# Side-chain swaps in a nanobody against a modulator of Rho-dependent transcription termination

Target, the modulator of Rho-dependent transcription termination from Pseudomonadota: MSKSAISCNLHDYVEIACLYHYQVKLTLRDRQTIEGKAIDTLSSANKCEYLLIDTGQKQQIELNQLKKLQVLTPNARFTEVIF

Starting binder, a 126-residue nanobody (VHH): QVQLVESGGGLVQAGGSLRLSCAVSGRTSSIKAVGWFRQAPGKEREFVATIFWRVPSELYADSVKGRFTISRDTAKNMVFLQMNSLKIEDTALYYCAVGTRLRPGGEVRPENYDYWGQGTQVTVSS

Predicted starting complex, target first:
């Protein structure tokens, strides 16, 4: 569990989801699921990267905790990505 | 600081095929999308196709869907446009362009691309 950043390819998937404000279903490494609208990517001073997601309230999810991102928005540029 | 060089243009009969190439060099880590645009004499530059650099997602103009295929070779920093079933109306100067920022709907707009090649001429004859 020492990987602190995802690949550039995986980051681009998250960035596209935020760009088009896709409704997404996240599966986390601890098997929790979260649904909401992808808003933005953020970086902390520790160089950790986060997805800002709106589930009715805005939450930050660390990218290295993602196991899967499914796109629920129809006609999207991709349908899912595995982390 | 991205440089683009197109090649592969030429004269071809209607119904024929050509493959255009775009060699991309310089600071390629900044690339988000690569597009092909074309301009016929007296017309505005129009969108043909685009591909995201790190995500396998392509977008095509309706006029070329099913006939043209955009692809990339990540090892060589090359982007290609395979043009099949060419028509006289495909005659144009074809440009490769790089966008370094993603914008909603911006893939089809020339003003959202930051670096451009010199163009390669495609002429389709009857």
């Amino acid at each position: 569990m020492s990987k602190s950043a995802i690949s550039c390819n995986l980051h681009d998937y998250v960035e596209i989801a935020c760009l088009y404000h896709y409704q997404v279903k996240l599966t986390l490494r601890d098997r929790q699921t979260i649904e909401g609208k992808a808003i933005d990517t953020l970086s902390s001073a520790n160089k950790c990267e986060y997805l800002l997601i709106d589930t009715g309230q805005k939450q930050q999810i660390e990218l290295n905790q993602l196991k899967k991102l499914q796109v629920l928005t129809p006609n999207a540029r991709f349908t899912e990505v595995i982390f | 600081q991205v440089q683009l060089v197109e090649s592969g243009g030429g004269l071809v009969q209607a119904g024929g095929s050509l493959r255009l190439s775009c060699a991309v060099s310089g600071r390629t880590s900044s690339i988000k999308a690569v597009g092909w645009f074309r301009q016929a004499p007296g017309k505005e530059r129009e969108f043909v196709a685009t591909i995201f650099w790190r995500v396998p997602s392509e977008l095509y103009a309706d006029s070329v869907k099913g006939r043209f295929t955009i692809s990339r070779d990540t090892a060589k920093n090359m982007v290609f446009l395979q043009m099949n079933s060419l028509k006289i109306e495909d005659t144009a100067l074809y440009y490769c362009a790089v966008g370094t920022r993603l914008r909603p709907g911006g893939e089809v707009r020339p003003e959202n691309y930051d670096y451009w090649g010199q163009g390669t001429q495609v002429t389709v004859s009857s």

The site on the target was mostly helical, comprising Cys8, Asn9, Asp12, Tyr13, Glu15, Ile16, Cys18, Leu19 and Tyr20. It also took in strand residues Ile39 and Asp40 and loop residues His21, Arg77 and Phe78.

All structures and binding effects here were computed, and none was measured. Each mutant was compared with the template, meaning the best design up to that point. Every swap was in the nanobody, which is numbered sequentially, without an antibody numbering scheme.

## Gly105 to Ala

Gly105 sat in CDR3. The starting nanobody could not be placed reliably on the target, so there were no contacts to assign to it.

Predicted binding improved, and this mutant became the template. The nanobody now had a credible pose, although Ala105 itself made no consistent contact with the target. Alanine allows fewer backbone conformations than glycine, so it may have helped by steadying the loop.

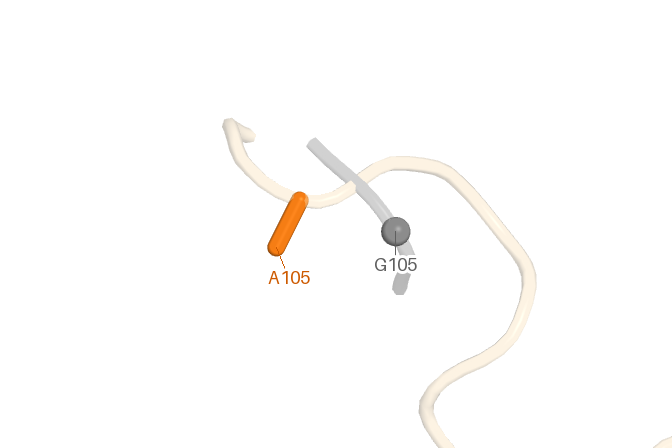
Gly105 to Ala, with no target residue near enough to draw; close-ups show the old side chain in gray, the new one in orange and target residues in blue. Throughout, dashed lines are the polar contacts of just the one model drawn; only those that persist from model to model count as bonds in the text.

## Leu59 to Asp and Leu102 to Ile

Leu59 in CDR2 rested against the target's Arg77, and Leu102 in CDR3 against its Glu15.

The affinity prediction went down, so the template stayed. The mutant had no dependable pose to inspect. One swap introduced a charge and the other moved a side-chain branch, and this comparison could not separate their effects.

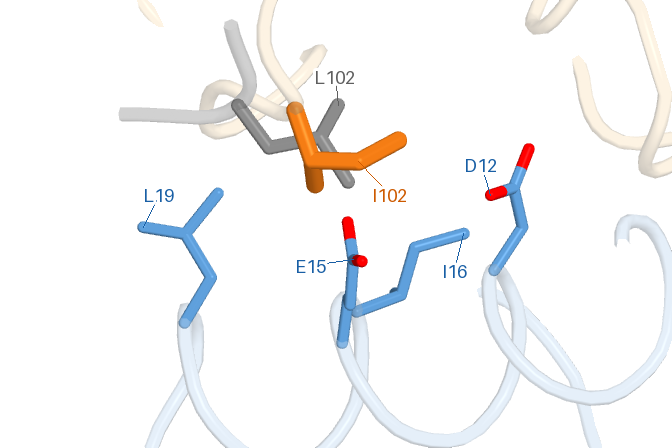
Leu102 to Ile beside the target's Asp12, Glu15, Ile16 and Leu19.

## Arg103 to Phe

Arg103 in CDR3 only grazed the target's Leu19.

This swap greatly weakened the predicted interaction and was dropped. The model could no longer settle on a binding mode. Such a light contact did not explain so large a loss, though arginine may have mattered for the loop's shape or its charge near an acidic helix.

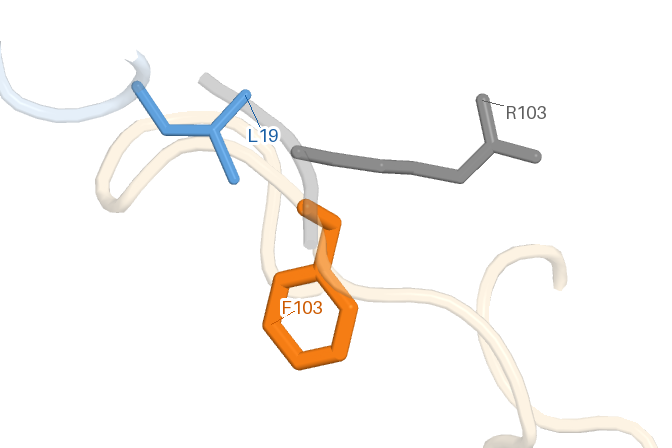
Arg103 to Phe near the target's Leu19.

## Arg54 to Asn

Arg54 in CDR2 lay against the target's Cys8, Asn9 and Asp12, forming a salt bridge with Asp12.

With Asn here, the interface was expected to be much weaker, and Arg54 was kept. The mutant's placement was uncertain. Asparagine is shorter and neutral, so it probably gave up both the charge pairing and the reach along the helix.

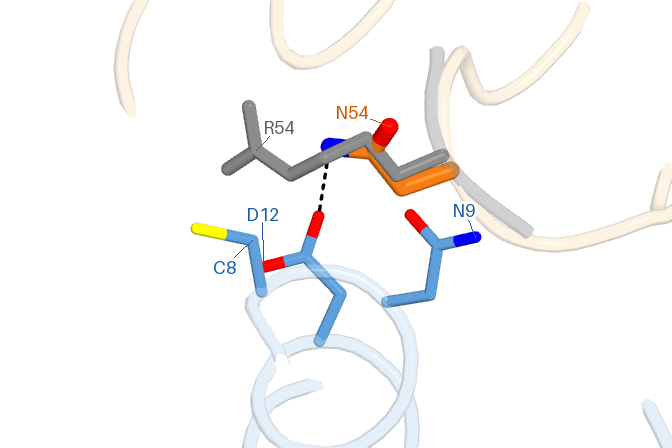
Arg54 to Asn with the target's Cys8, Asn9 and Asp12.

## Leu102 to Ile

This mutant changed only Leu102, whose contact on the target was Glu15.

Modelled binding was severely impaired, and the template stood. No trustworthy pose emerged. Isoleucine is as large as leucine but branches right next to the backbone, which CDR3 apparently could not accommodate in this template.

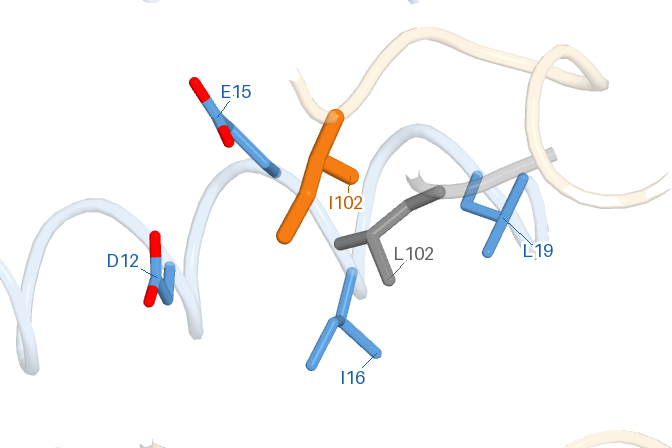
Leu102 to Ile facing Asp12, Glu15, Ile16 and Leu19 of the target.

## Lys32 to Asn, Pro56 to Arg and Leu102 to Val

Lys32 in CDR1 formed salt bridges with the target's Asp12 and Glu15. Pro56 in CDR2 brushed the target's Tyr13, and Leu102 touched its Glu15.

Predicted affinity fell steeply, and all three swaps were discarded. The complex was too uncertain to yield contacts. Removing a positive charge from between two carboxylates was a plausible cause, but so were freeing the backbone at 56 and shortening the side chain at 102.

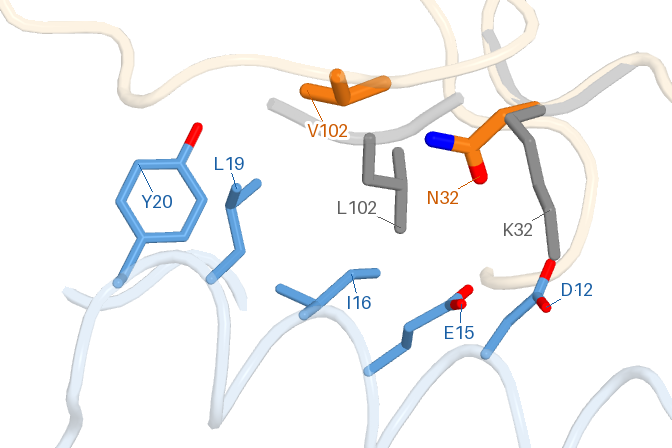
Lys32 to Asn and Leu102 to Val, laid onto the template's pose beside the target's Asp12, Glu15, Ile16, Leu19 and Tyr20.

## Ser57 to Leu

Ser57 in CDR2 sat against the target's Arg77 and hydrogen-bonded to it through both backbone and side-chain atoms.

Leucine here weakened the computed interaction, so the template was unchanged. The mutant did not dock convincingly. The swap removed a hydrogen-bonding hydroxyl, and in this setting leucine presumably found no packing good enough to repay it.

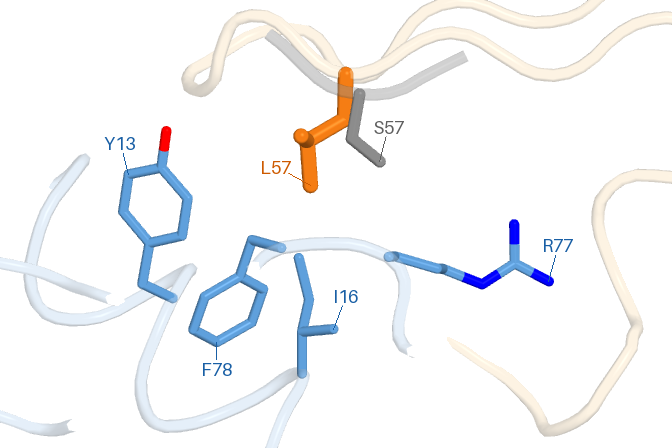
Ser57 to Leu among the target's Tyr13, Ile16, Arg77 and Phe78.

## Arg103 to Lys

Here Arg103, with its marginal contact to the target's Leu19, was exchanged for the other strongly basic residue.

The interface was predicted to become weaker, and Arg103 stayed. Again the pose was unresolved. The loss was smaller than with phenylalanine, suggesting that positive charge supplied part of what arginine offered, while its guanidinium group or length supplied the rest.

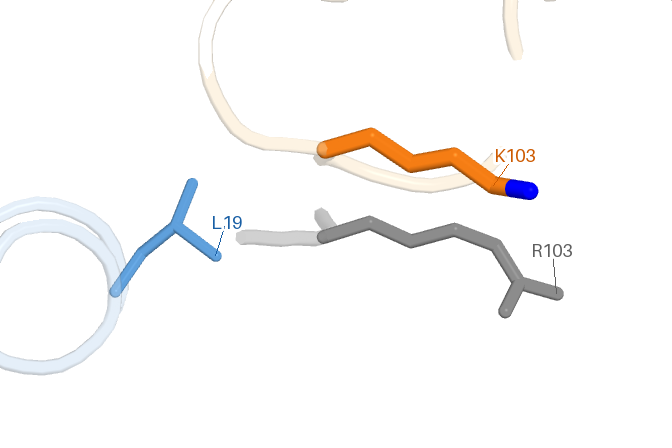
Arg103 to Lys near the target's Leu19.

## Ser57 to Ile, Leu59 to Asp and Asn112 to Asp

Ser57 was hydrogen-bonded to the target's Arg77, and Leu59 leaned on the same residue. Asn112 in CDR3 had no lasting contact with the target.

Binding was predicted to improve, and the triple mutant became the template. Ile57 nestled against the target's Ile16 and Arg77, Asp59 formed a salt bridge with Arg77, and Asp112 stayed clear of the interface. The nanobody also gained backbone hydrogen bonds from Glu58 to the target's Arg77 and from Ala105 to its Tyr20. Meanwhile, Phe52 lost contact with the target's Arg77, and Val55 with its Asp12.

One reading is that Asp59 took over the polar interaction with Arg77, freeing position 57 for hydrophobic packing. No swap could be credited alone, and Asp59 had already appeared in a losing pair.

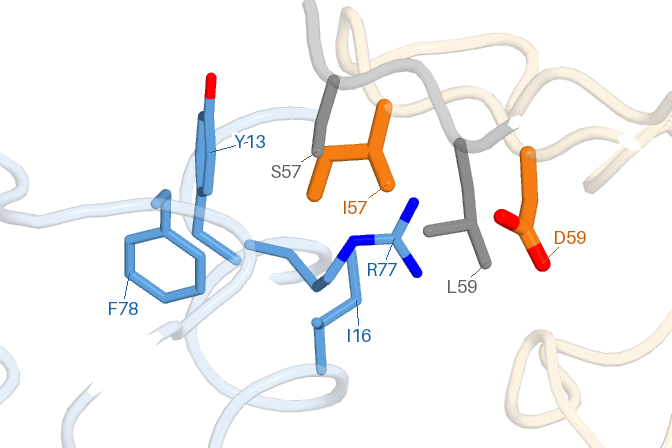
Ser57 to Ile and Leu59 to Asp with the target's Tyr13, Ile16, Arg77 and Phe78.

## Phe52 to Tyr

Phe52 in CDR2 had its ring against the target's Ile16.

Predicted affinity went up, and Tyr52 was carried forward. It kept the Ile16 contact and showed no new hydrogen bond, so the contacts left the gain unexplained.

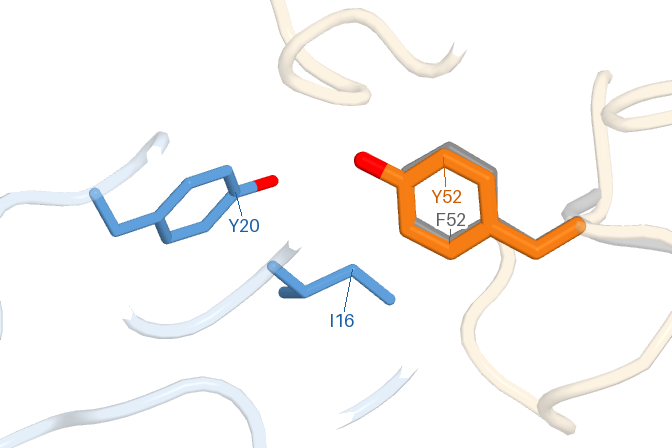
Phe52 to Tyr next to the target's Ile16 and Tyr20.

## Leu102 to Ile with Tyr52 present

In the current template, Leu102 touched both Asp12 and Glu15 of the target.

The swap weakened the modelled interaction and was not kept. The pose held this time, and Ile102 retained both contacts while also reaching the target's Ile16. A wider footprint did not guarantee a better fit. Since Tyr52 also touched Ile16, the two may have competed for room.

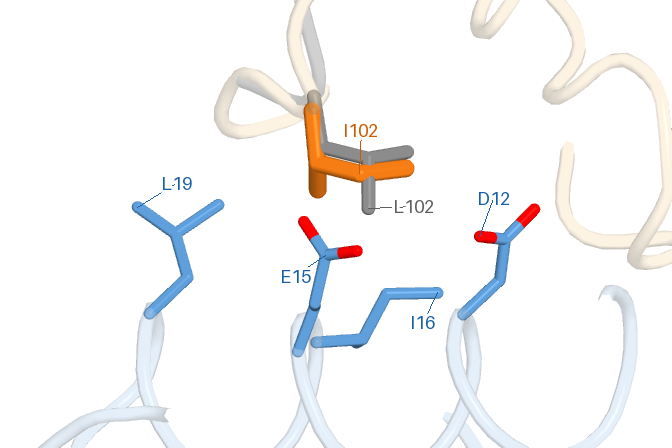
Leu102 to Ile against the target's Asp12, Glu15, Ile16 and Leu19.

## Lys32 to Arg and Leu102 to Ile

Lys32 now had a salt bridge to the target's Asp12 alone, while Leu102 lay against its Asp12 and Glu15.

The interface was expected to be far weaker, so the template remained. Yet Arg32 paired with both Asp12 and Glu15, Ile102 extended to Ile16 and Leu19, and the nanobody's Ile57 picked up the target's Tyr13. These contacts did not account for the loss. It was larger than with Ile102 alone, which suggested that the bulkier arginine carried its own cost here.

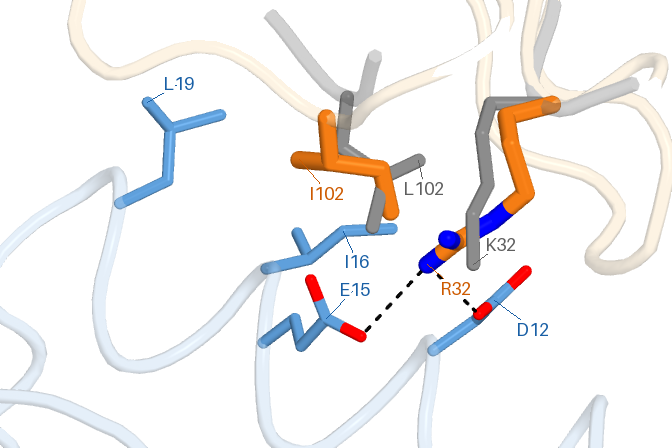
Lys32 to Arg and Leu102 to Ile with the target's Asp12, Glu15, Ile16 and Leu19.

## Tyr52 to Arg, Leu102 to Phe and Ala105 to Ser

Tyr52 covered the target's Ile16, Leu102 met its Asp12 and Glu15, and the backbone of Ala105 hydrogen-bonded to its Tyr20.

Computed binding was heavily impaired, and none of the swaps was retained. There was no reliable binding geometry. A charge beside hydrophobic Ile16 or a bulky ring at 102 could each have been disruptive, and a contribution from Ser105 could not be excluded.

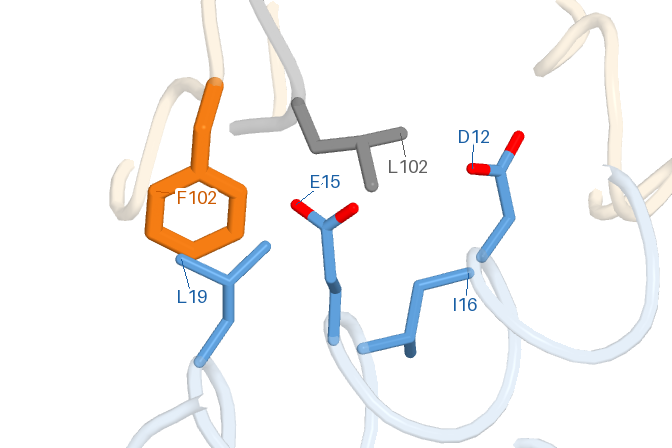
Leu102 to Phe, laid onto the template's pose near the target's Asp12, Glu15, Ile16 and Leu19.

## Tyr52 to Phe and Leu102 to Ile

This mutant restored the original residue at 52, where tyrosine contacted the target's Ile16. It also replaced Leu102, still lying against the target's Asp12 and Glu15.

Predicted affinity rose sharply, making this the new template. Phe52 and Ile102 both reached the target's Ile16 and Leu19, and Ile102 kept Asp12 and Glu15. Ile57 gained the target's Tyr13, while Asp59 added packing and a hydrogen bond to its Tyr20.

The two positions appeared to be coupled. With Leu102, tyrosine had been preferred at 52, but with Ile102, phenylalanine was much better. Perhaps losing the hydroxyl let both side chains settle over the hydrophobic patch. Phe52 was not sufficient, however, because Ile102 had lost beside it before the swaps at 57, 59 and 112 arrived.

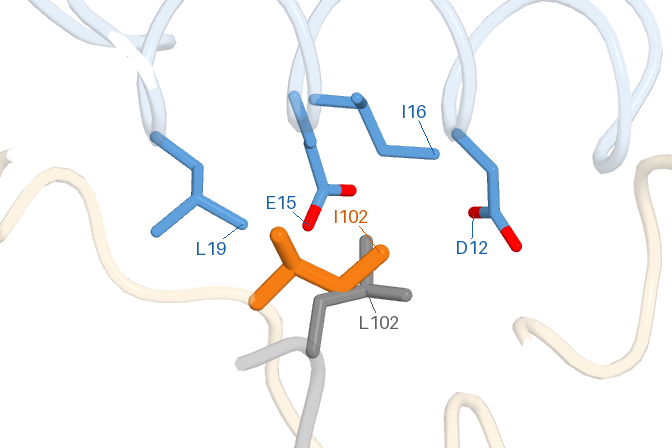
Leu102 to Ile alongside the target's Asp12, Glu15, Ile16 and Leu19.

## Phe52 to Tyr, Ile57 to Tyr and Gly106 to Trp

Phe52 lay on the target's Ile16 and Leu19, and Ile57 fitted among its Tyr13, Ile16, Arg77 and Phe78. Gly106 in CDR3 shared a main-chain hydrogen bond with the target's Leu19.

The trio greatly weakened the predicted interaction and was set aside. The nanobody's position became doubtful. Tyr52 had already fared poorly with Ile102, and large rings at 57 and 106 may have added crowding, especially where the two backbones met.

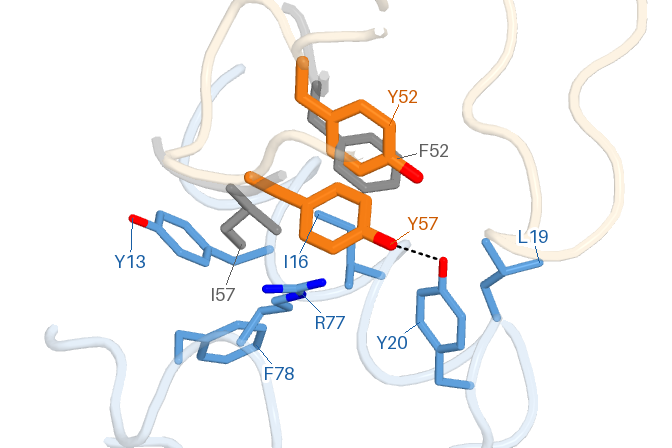
Ile57 to Tyr and Phe52 to Tyr with the target's Tyr13, Ile16, Leu19, Tyr20, Arg77 and Phe78.

## Asp59 to Gln

Asp59 sat against the target's Tyr20 and Arg77, with a hydrogen bond to the former and a salt bridge to the latter.

The modelled interface became much weaker, so Asp59 was kept. No well-defined complex remained. Glutamine can hydrogen-bond but is longer and uncharged, which suggested that this template needed a short acid between those two residues.

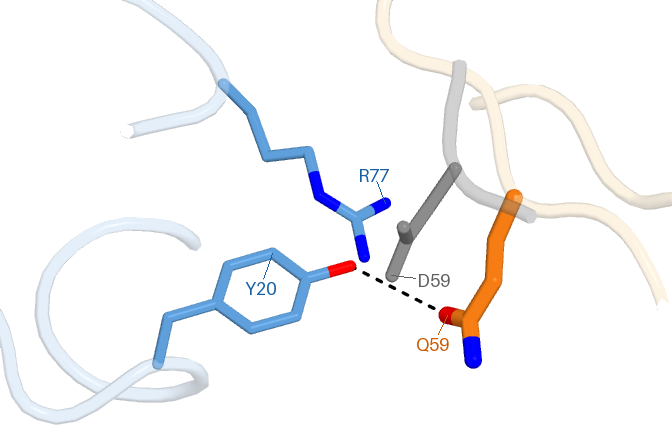
Asp59 to Gln beside the target's Tyr20 and Arg77.

## Phe52 to Met, Asp59 to Gly and Pro104 to Ala

Phe52 contacted the target's Ile16 and Leu19, and Asp59 engaged its Tyr20 and Arg77. Pro104 in CDR3 rested on the target's Cys18 and Asp40, with a backbone hydrogen bond to its His21.

Predicted binding was badly impaired, and the template stood. The mutant could not be positioned with any certainty. Losing the acid at 59 could have been enough, judging by the glutamine result, but the aromatic ring and the rigid proline were removed too.

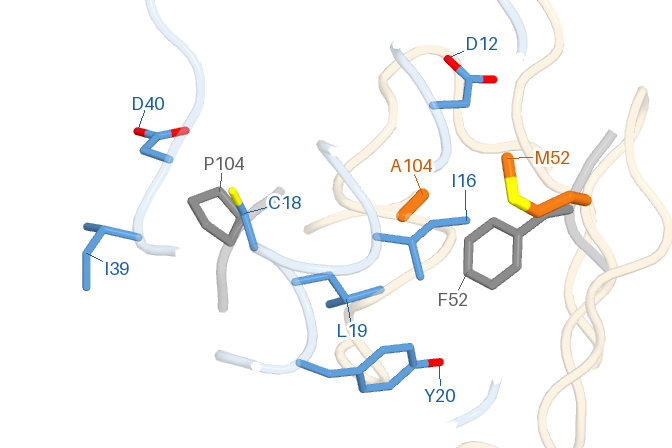
Pro104 to Ala and Phe52 to Met, laid onto the template's pose with the target's Asp12, Ile16, Cys18, Leu19, Tyr20, Ile39 and Asp40.

## The final design

The best design overall came from the Tyr52 to Phe and Leu102 to Ile mutant: QVQLVESGGGLVQAGGSLRLSCAVSGRTSSIKAVGWFRQAPGKEREFVATIFWRVPIEDYADSVKGRFTISRDTAKNMVFLQMNSLKIEDTALYYCAVGTRIRPAGEVRPEDYDYWGQGTQVTVSS

Relative to the start, it carried Ser57 to Ile, Leu59 to Asp, Leu102 to Ile, Gly105 to Ala and Asn112 to Asp. It was predicted to bind far better, with a confidently modelled interface.

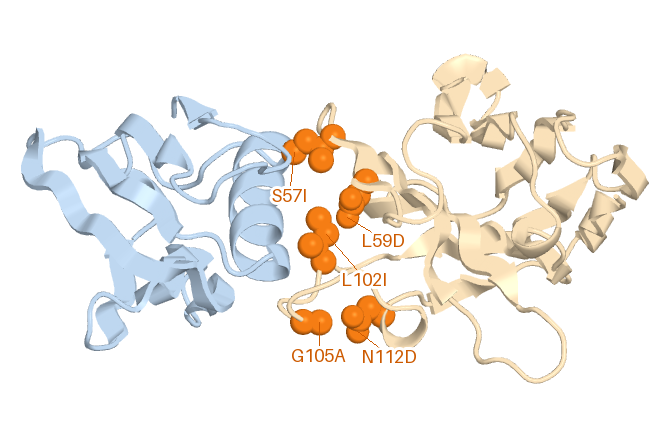
The final complex, with the target in pale blue, the nanobody in pale orange and side chains that differ from the start as orange spheres.

## What this target wants from a binder

The predictions favored positive charge facing the target's Asp12 and Glu15. The nanobody's Lys32 paired with both, and Arg54 paired with Asp12 while covering Cys8 and Asn9. On the other side, they favored a short acid, Asp59, against the target's Arg77 and Tyr20.

Between these charges, the models preferred closely fitted hydrophobic side chains. Phe52 and Ile102 shared the target's Ile16 and Leu19, Ile57 sat among its Tyr13, Ile16, Arg77 and Phe78, and Val55 met its Asn9 and Tyr13. In CDR3, Pro104 and Gly106 made backbone hydrogen bonds to the target's His21 and Leu19, though neither was tested alone. Ala105 and Arg103 were favored despite little side-chain contact.

The predictions argued against neutralizing Arg54 or Asp59, replacing Arg103, and combining Tyr52 with Ile102. Replacements for Lys32 and large rings at 57, 102 or 106 also fared poorly, but only in combined mutants. Ile102 was favored only with Phe52 and the Ile57, Asp59 and Asp112 set in place, so those residues are best carried together.